Interviewer: This site on a DivIVA domain-containing protein from Streptosporangiaceae mixes greasy helical side chains with charges of both signs and a stretch of loop. A nanobody has to cover the hydrocarbon while accommodating the polar groups.

The target sequence is: MRDRHLVDDVNEPASRYAFDVVMRGYDRHLVHDLLQRVEKTLTGTANELERITPDAIRMAKLKVAFRGYHRSQVDAALLDCVRRLEKA

The starting nanobody is: EVQLVESGGGLVEAGGSLRLSCVASGLNFFLYAMAWFRQVPGQEREFVSHINQAGDSTYYADSVKGRFTISRDNAKNAMYLQMNELKPDDTAVYYCAALGDRDADRYRPESYDFWGQGTQVTVSS

A model of the two together, with the target as the first chain:
């Protein structure tokens, strides 16, 4: 079973990344929070608590949920996020 | 909390083969490039091989090219080193290491963020 969701930065209706919702995927709230922090950091709008580094993403705990985002899709997105943060 | 655990070392006759494994925990393995280094007592750690996050770019020291193959399985949080045509000069402690920073020099031990405790490989003639 698969259910596709667009994941936005903080207040944008469209998202750079889109993920299928599947059984035994990554927790959607955790993924959403990570991606929001990435976008805020890249745009310079993150406060001290929101700012995120590549190392924080590399060490983040990605819990699996009953219905969550497709793992390989999220993995690819997080690798892209790390690359974007390192270029900034 | 980050742990890299090597296994698969041992004693083997020259010309033989070994397969080393490195299993990682406490990190998002797919976001780290991985490497093997080796060390003989009294010498500096020597670069052996490196593999990028996706597993599609690999690098080898000249002394091991054609004999050793690095690989990874991100689903198992594991990296491997297949060592063929082993020589007495390959005798060393082998270490796995993880590197997050893409701008760091993959050939330098100082670039690596995390290290395993090592596994002994001994090649007799």
């Amino acid at each position: 079973m698969r259910d596709r969701h667009l994941v936005d930065d903080v207040n944008e209706p469209a998202s750079r990344y889109a993920f299928d919702v599947v059984m035994r995927g990554y927790d959607r709230h955790l993924v959403h929070d990570l991606l929001q922090r990435v976008e805020k950091t890249l745009t310079g709008t993150a406060n001290e608590l929101e700012r995120i580094t590549p190392d924080a993403i590399r060490m983040a705990k990605l819990k699996v949920a009953f219905r969550g985002y497709h793992r390989s899709q999220v993995d690819a997105a997080l690798l892209d996020c790390v690359r974007r943060l390192e270029k900034a | 909390e980050v742990q890299l655990v090597e296994s698969g070392g041992g004693l083997v006759e020259a010309g033989g083969s070994l397969r080393l494994s490195c299993v990682a925990s406490g990190l998002n393995f797919f976001l780290y490039a991985m490497a093997w280094f080796r060390q003989v007592p009294g010498q500096e750690r020597e670069f052996v091989s490196h593999i990028n996050q996706a597993g599609d770019s690999t690098y080898y020291a000249d002394s091991v090219k054609g004999r050793f193959t690095i690989s990874r399985d991100n689903a198992k949080n594991a990296m491997y080193l297949q060592m063929n045509e082993l020589k007495p000069d390959d005798t060393a402690v082998y270490y796995c290491a993880a590197l997050g920073d893409r701008d760091a020099d993959r050939y330098r031990p100082e670039s690596y963020d995390f290290w395993g405790q090592g596994t002994q490989v001994t090649v007799s003639s």

Where does it sit?

Designer: Every structure, gain and loss here is a computational estimate, with nothing measured. Numbering runs sequentially along each chain, without antibody conventions. In CDR1, Asn28 meets the target's backbone, while Phe30 and Leu31 lie against mostly hydrophobic side chains. CDR3 approaches the target's Arg58, Met59 and Arg83. Each candidate carries binder substitutions and is compared with the reference, the best design so far.

Interviewer: Would you expect Asp101→Leu to loosen the hold?

Designer: Yes, the predicted hold loosens. This removes a CDR3 charge near the target's like-charged Glu86, yet no reliable pose emerges. The contacts don't explain the loss.

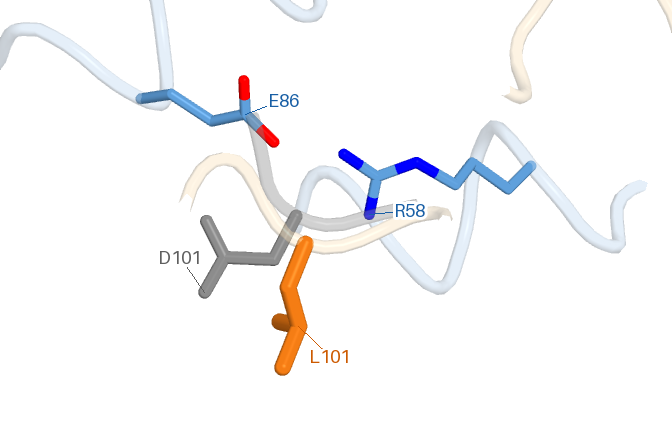
Asp101→Leu near target Arg58 and Glu86, with the old side chain gray, the new one orange and target residues blue. In every panel, a dashed line is a polar contact in that particular model; a bond that most other predictions lack is treated as absent in the text.

Interviewer: Does Asn28→Gln compromise recognition?

Designer: Yes, modelled recognition suffers. Asn28 hydrogen-bonds to the target backbone at Ile57, Arg58 and Ala60. Glutamine retains only the main-chain bond to Arg58, and both it and binder Phe30 lose touch with target Leu62. The extra methylene probably puts the amide out of register.

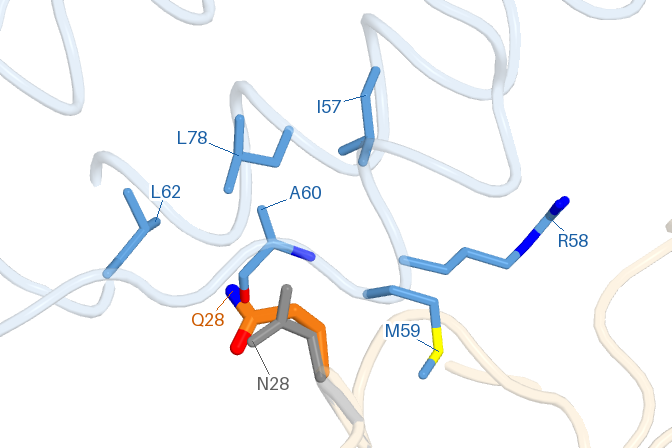
Asn28→Gln beside target Ile57, Arg58, Ala60 and Leu62.

Interviewer: Does Asn28→Arg with Phe30→Trp disrupt association?

Designer: Yes, severely, in the prediction, leaving no trustworthy pose. The small amide goes, and a larger ring replaces the one resting on target Leu62, Asp75 and Leu78. Either could crowd the site.

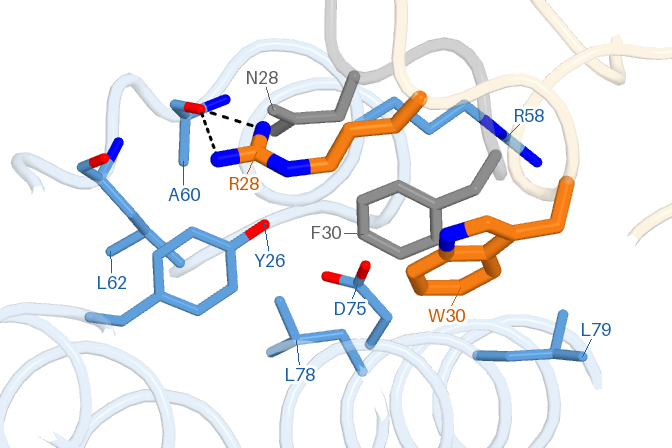
Asn28→Arg and Phe30→Trp among target Arg58, Leu62, Asp75 and Leu78.

Interviewer: Give me a call on Asn28→Glu with Arg102→Gln: keep, cut or indifferent?

Designer: Cut; predicted binding falls sharply, and the placement is uncertain. Glutamine removes a CDR3 positive charge beside target Arg83, but glutamate cannot donate hydrogen bonds as Asn28's amide does. Their effects can't be separated.

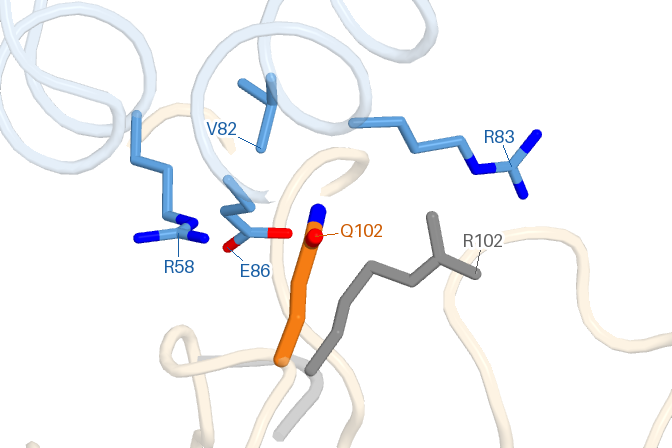
Arg102→Gln near target Arg83 and Glu86, overlaid on the reference pose.

Interviewer: Would Leu31→Phe, Tyr32→Ala and Gly100→Ala weaken the grip?

Designer: Yes, the computed grip is far weaker, with no dependable pose. Leu31 nestles among target Ile57, Arg58, Leu79 and Val82, Tyr32 leans on Arg58, and Gly100's backbone bonds to that arginine. Added bulk or the missing ring could be responsible.

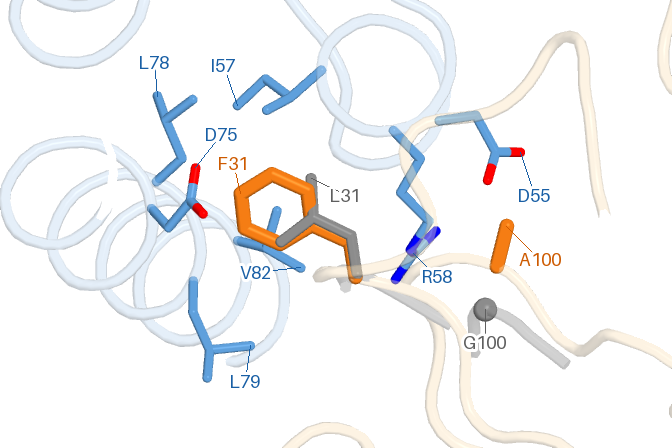
Leu31→Phe and Gly100→Ala near target Ile57, Arg58, Leu79 and Val82, overlaid on the reference pose.

Interviewer: Is recognition compromised by Gly26→Val?

Designer: Yes, heavily, as modelled, and no clear pose results. Gly26 only grazes target Met59, so lost contact explains little. CDR1 may need a backbone shape that glycine allows and branched valine resists.

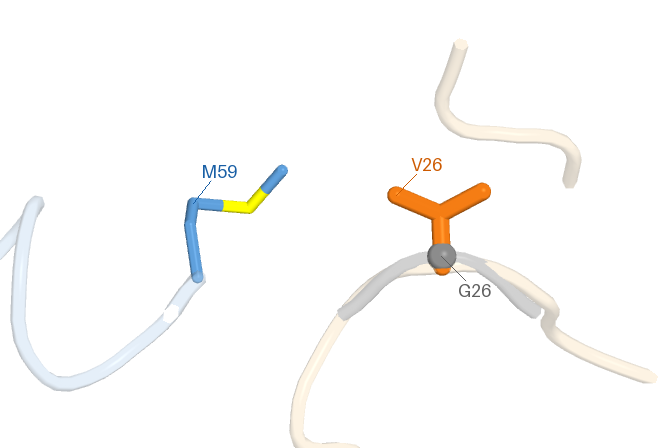
Gly26→Val beside target Met59.

Interviewer: Do Asn28→Ile, Phe30→Asn and Arg102→Lys disrupt association?

Designer: Yes, predicted association drops steeply, without a credible pose. The CDR1 changes put hydrocarbon against the target's polar backbone and an amide against its leucines, while lysine keeps the positive charge near target Arg83. No single culprit is isolated.

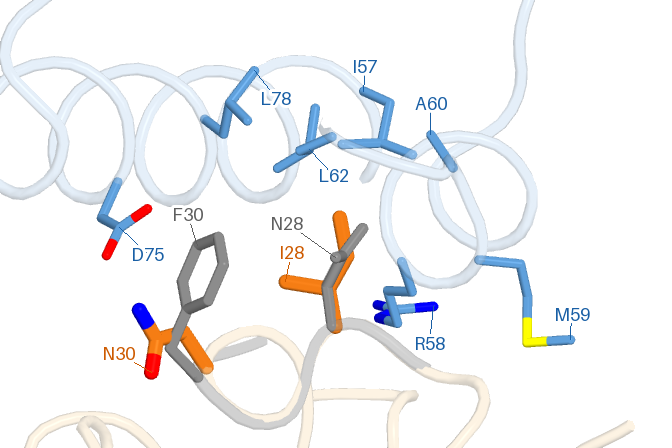
Asn28→Ile and Phe30→Asn near target Ala60, Leu62 and Leu78, overlaid on the reference pose.

Interviewer: Your call on Asn28→Leu, Phe30→His and Gly100→Glu?

Designer: Cut; binding is predicted to be much worse, and the pose is unresolved. Leucine lacks the bonding amide, histidine is more polar than phenylalanine, and glutamate may bring negative charge toward target Asp55. Any could contribute.

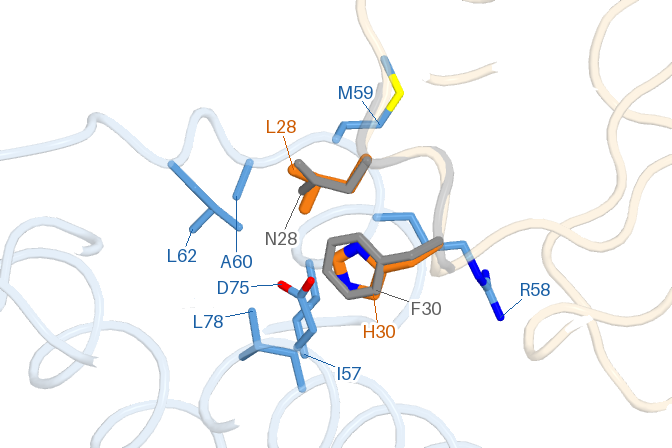
Asn28→Leu and Phe30→His near target Arg58, Leu62 and Leu78, overlaid on the reference pose.

Interviewer: Would you expect Phe30→His with Arg102→Asn to loosen the hold?

Designer: Yes, the expected hold is far looser, again with no firm placement. Binder Asn28 is intact and the charge beside target Arg83 is gone. I suspect the polar ring facing the target's leucines, though this pair can't establish that.

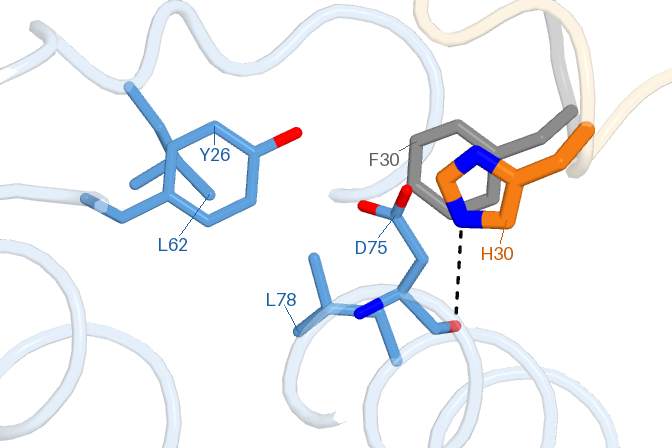
Phe30→His among target Tyr26, Leu62, Asp75 and Leu78.

Interviewer: Do Tyr32→Phe, Gly100→Arg and Arg102→Leu compromise recognition?

Designer: No, predicted recognition improves, and this becomes the reference. Phe32 still rests on target Arg58. Arg100 keeps the backbone bond to Arg58, lies against it despite their like charges, and adds a salt bridge to target Asp55. Leu102 contacts target Arg83 without repelling it. Better charge matching is plausible, but the credit belongs to the trio.

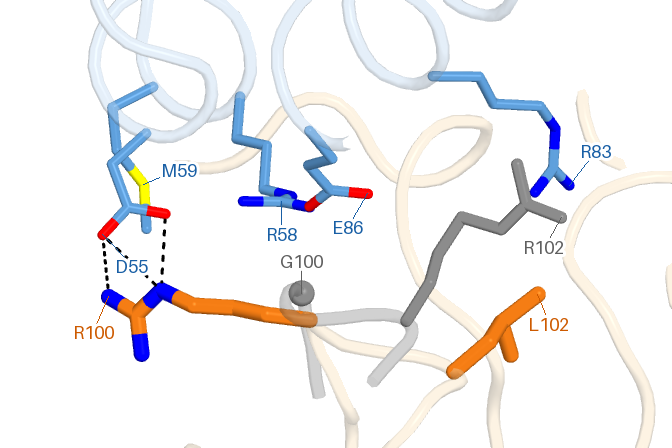
Gly100→Arg and Arg102→Leu near target Asp55, Arg58 and Arg83.

Interviewer: Does Arg100→Ser disrupt association?

Designer: Yes, computed association weakens. Serine preserves the backbone bond and contact with target Arg58 but loses the bridge to Asp55. Target Met59 also trades binder Phe114 for Leu27. Arginine's reach and charge seem worth having, so it stays.

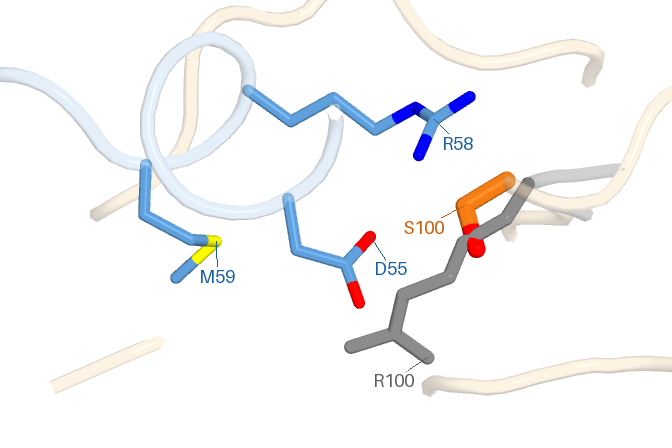
Arg100→Ser near target Asp55, Arg58 and Met59.

Interviewer: Keep, cut or indifferent on Tyr107→Pro with Arg108→Pro?

Designer: Keep; modelled binding improves, and both enter the reference. Neither CDR3 position touches the target consistently, before or after. Prolines might stiffen the loop helpfully, but the contacts offer no explanation.

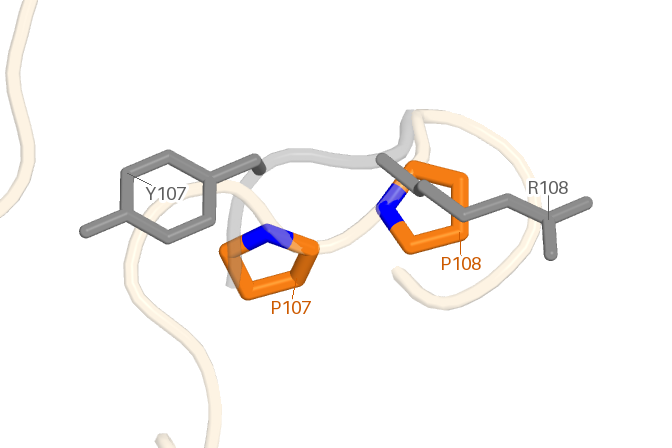
Tyr107→Pro and Arg108→Pro, with no target residue close enough to draw.

Interviewer: Would Leu27→Met loosen the hold?

Designer: No, it tightens the predicted hold and is carried forward. Leucine lies against target Met59, whereas methionine merely brushes Arg58 and Met59, and framework Val2 gains contact with Met59. The unbranched chain may let its neighbours settle better.

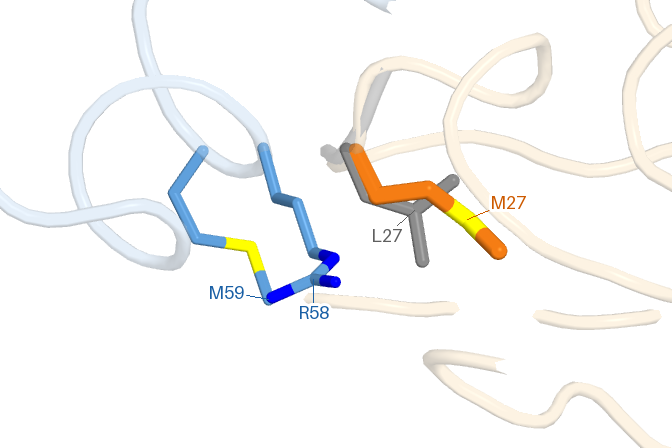
Leu27→Met beside target Arg58 and Met59.

Interviewer: Does Phe30→His alone compromise recognition?

Designer: Yes, greatly, in the model. Histidine bonds to the backbone of target Asp75 but gives up Leu62 and Leu78. Binder Asn28 also loses Leu62, and Phe114 loses target Met59. New contacts from binder Met27 to Met59 and from Leu31's backbone to Arg58 don't compensate. Hydrophobic coverage appears to matter more here than an added hydrogen bond.

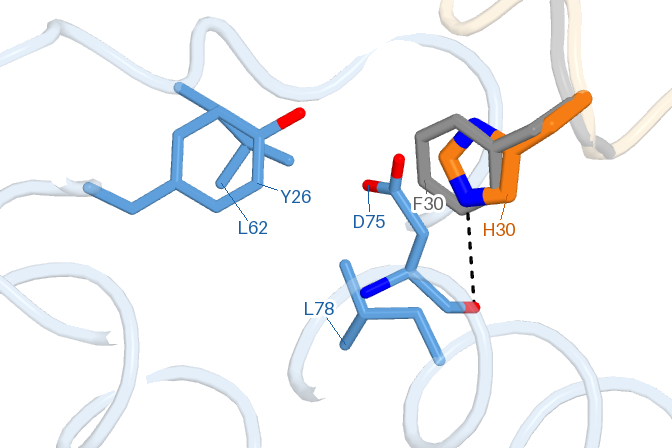
Phe30→His among target Tyr26, Leu62, Asp75 and Leu78.

Interviewer: Is association disrupted by Leu31→Lys?

Designer: Yes, the predicted loss is large, with no convincing pose. Lysine would put a charge among target Ile57, Leu79 and Val82, next to positive Arg58. Stripping water from it there is probably costly.

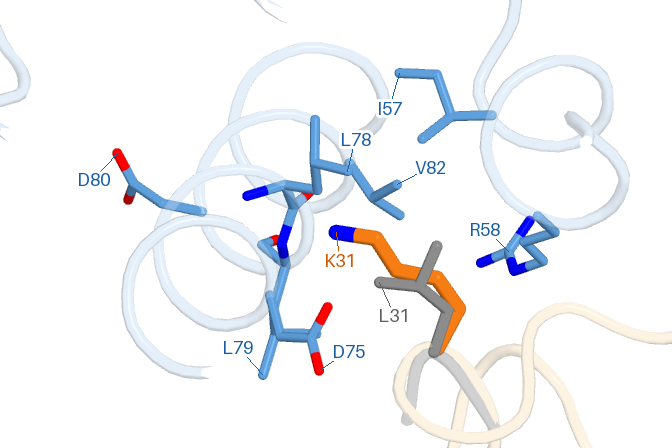
Leu31→Lys among target Ile57, Arg58, Leu79 and Val82, overlaid on the reference pose.

Interviewer: Give me a call on Phe30→Tyr with Phe114→Ile.

Designer: Cut; computed binding is far worse, and the pose is in doubt. Tyrosine adds a hydroxyl near the target's leucines, while isoleucine removes the CDR3 ring from target Met59. Both look conservative, and either may be at fault.

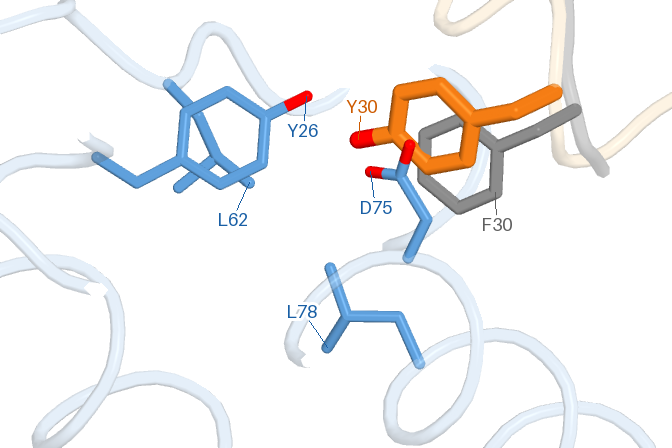
Phe30→Tyr among target Tyr26, Leu62, Asp75 and Leu78.

Interviewer: Would you expect Phe30→Ile with Asp101→Glu to weaken the grip?

Designer: Yes, the modelled grip weakens drastically, with no settled pose. Isoleucine is greasy but lacks the ring's flat reach, and glutamate may carry negative charge closer to target Glu86. Neither is tested alone.

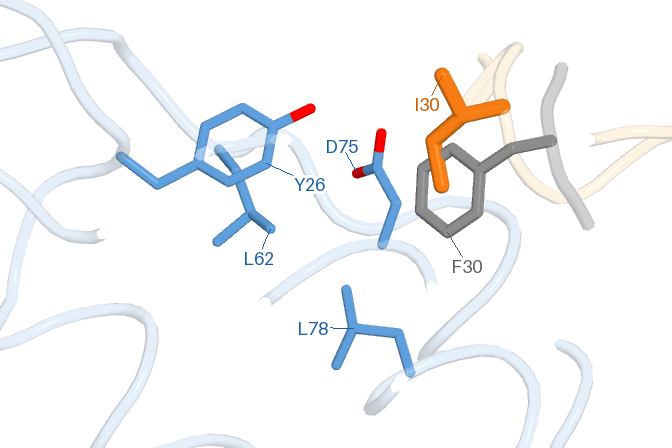
Phe30→Ile among target Tyr26, Leu62, Asp75 and Leu78.

Interviewer: Do Phe30→Val and Arg100→Asn compromise recognition?

Designer: Yes, predicted recognition is much poorer, and no pose is secure. Valine is probably too short to span target Leu62 and Leu78, and neutral asparagine cannot form the salt bridge to target Asp55. Both may cost something.

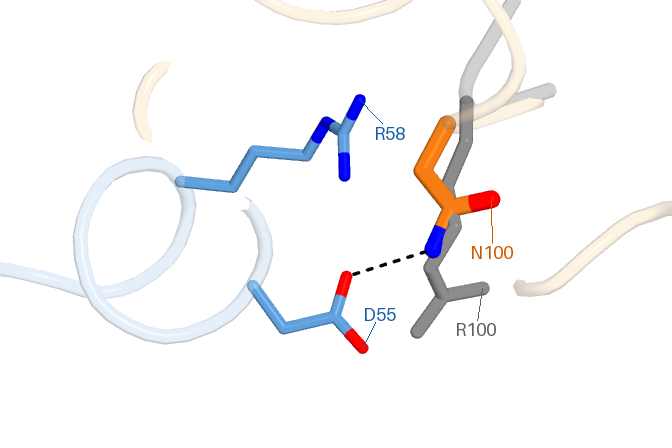
Arg100→Asn near target Asp55 and Arg58.

Interviewer: Does Phe29→Leu disrupt association?

Designer: No, it promotes association in the prediction and joins the reference. Neither side chain at this CDR1 position makes lasting target contact. Elsewhere, binder Asp103 gains a salt bridge to target Arg83, and Asp101 no longer sits near target Glu86. Binder Gln53 leaves target Leu79, and Arg100 stops packing against Asp55 while keeping their bridge. I infer an indirect adjustment of the loops.

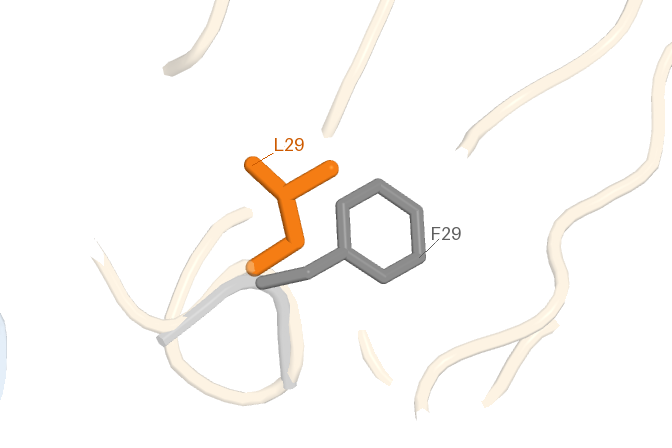
Phe29→Leu, with no target residue close enough to draw.

Interviewer: Which design comes out best overall?

Designer: That last candidate, which carries Leu27→Met, Phe29→Leu, Tyr32→Phe, Gly100→Arg, Arg102→Leu, Tyr107→Pro and Arg108→Pro. It is predicted to bind far better than the start, with a confidently modelled interface.

Its sequence is: EVQLVESGGGLVEAGGSLRLSCVASGMNLFLFAMAWFRQVPGQEREFVSHINQAGDSTYYADSVKGRFTISRDNAKNAMYLQMNELKPDDTAVYYCAALRDLDADRPPPESYDFWGQGTQVTVSS

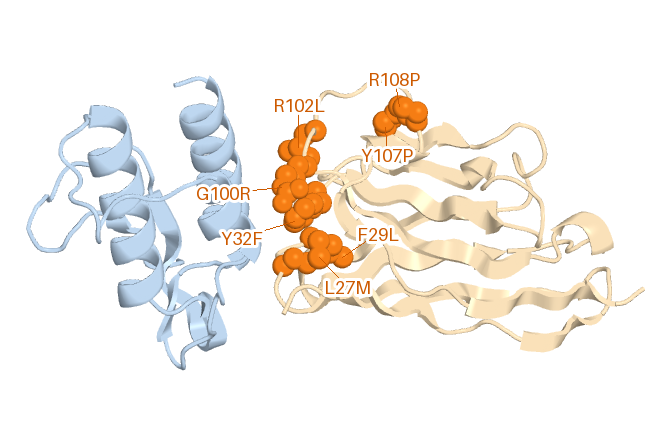
The final complex, target pale blue and binder pale orange, with side chains that differ from the start as orange spheres.

Interviewer: What does this target want from a binder?

Designer: The predictions favor a closely fitted CDR1: Asn28's short amide against the target backbone at Ile57, Arg58 and Ala60, Phe30's nonpolar ring over Leu62 and Leu78, and Leu31's hydrocarbon among Ile57, Leu79 and Val82. Around that, binder Phe32 rests on target Arg58, while Val2 and Phe114 cover target Met59. Opposite charges complete the interface, with binder Arg100 meeting Asp55 and Asp103 meeting Arg83.

They disfavor a longer amide at binder position 28, a polar ring at 30, lysine at 31, serine in place of Arg100, and valine at 26. Every candidate replacing Asn28 or Phe30 fares worse, although most carry other substitutions too. Removing a nearby like charge is no guarantee either, as Asp101→Leu shows. The predicted gains leave Asn28, Phe30 and Leu31 intact and come from charge changes and loop adjustments around them.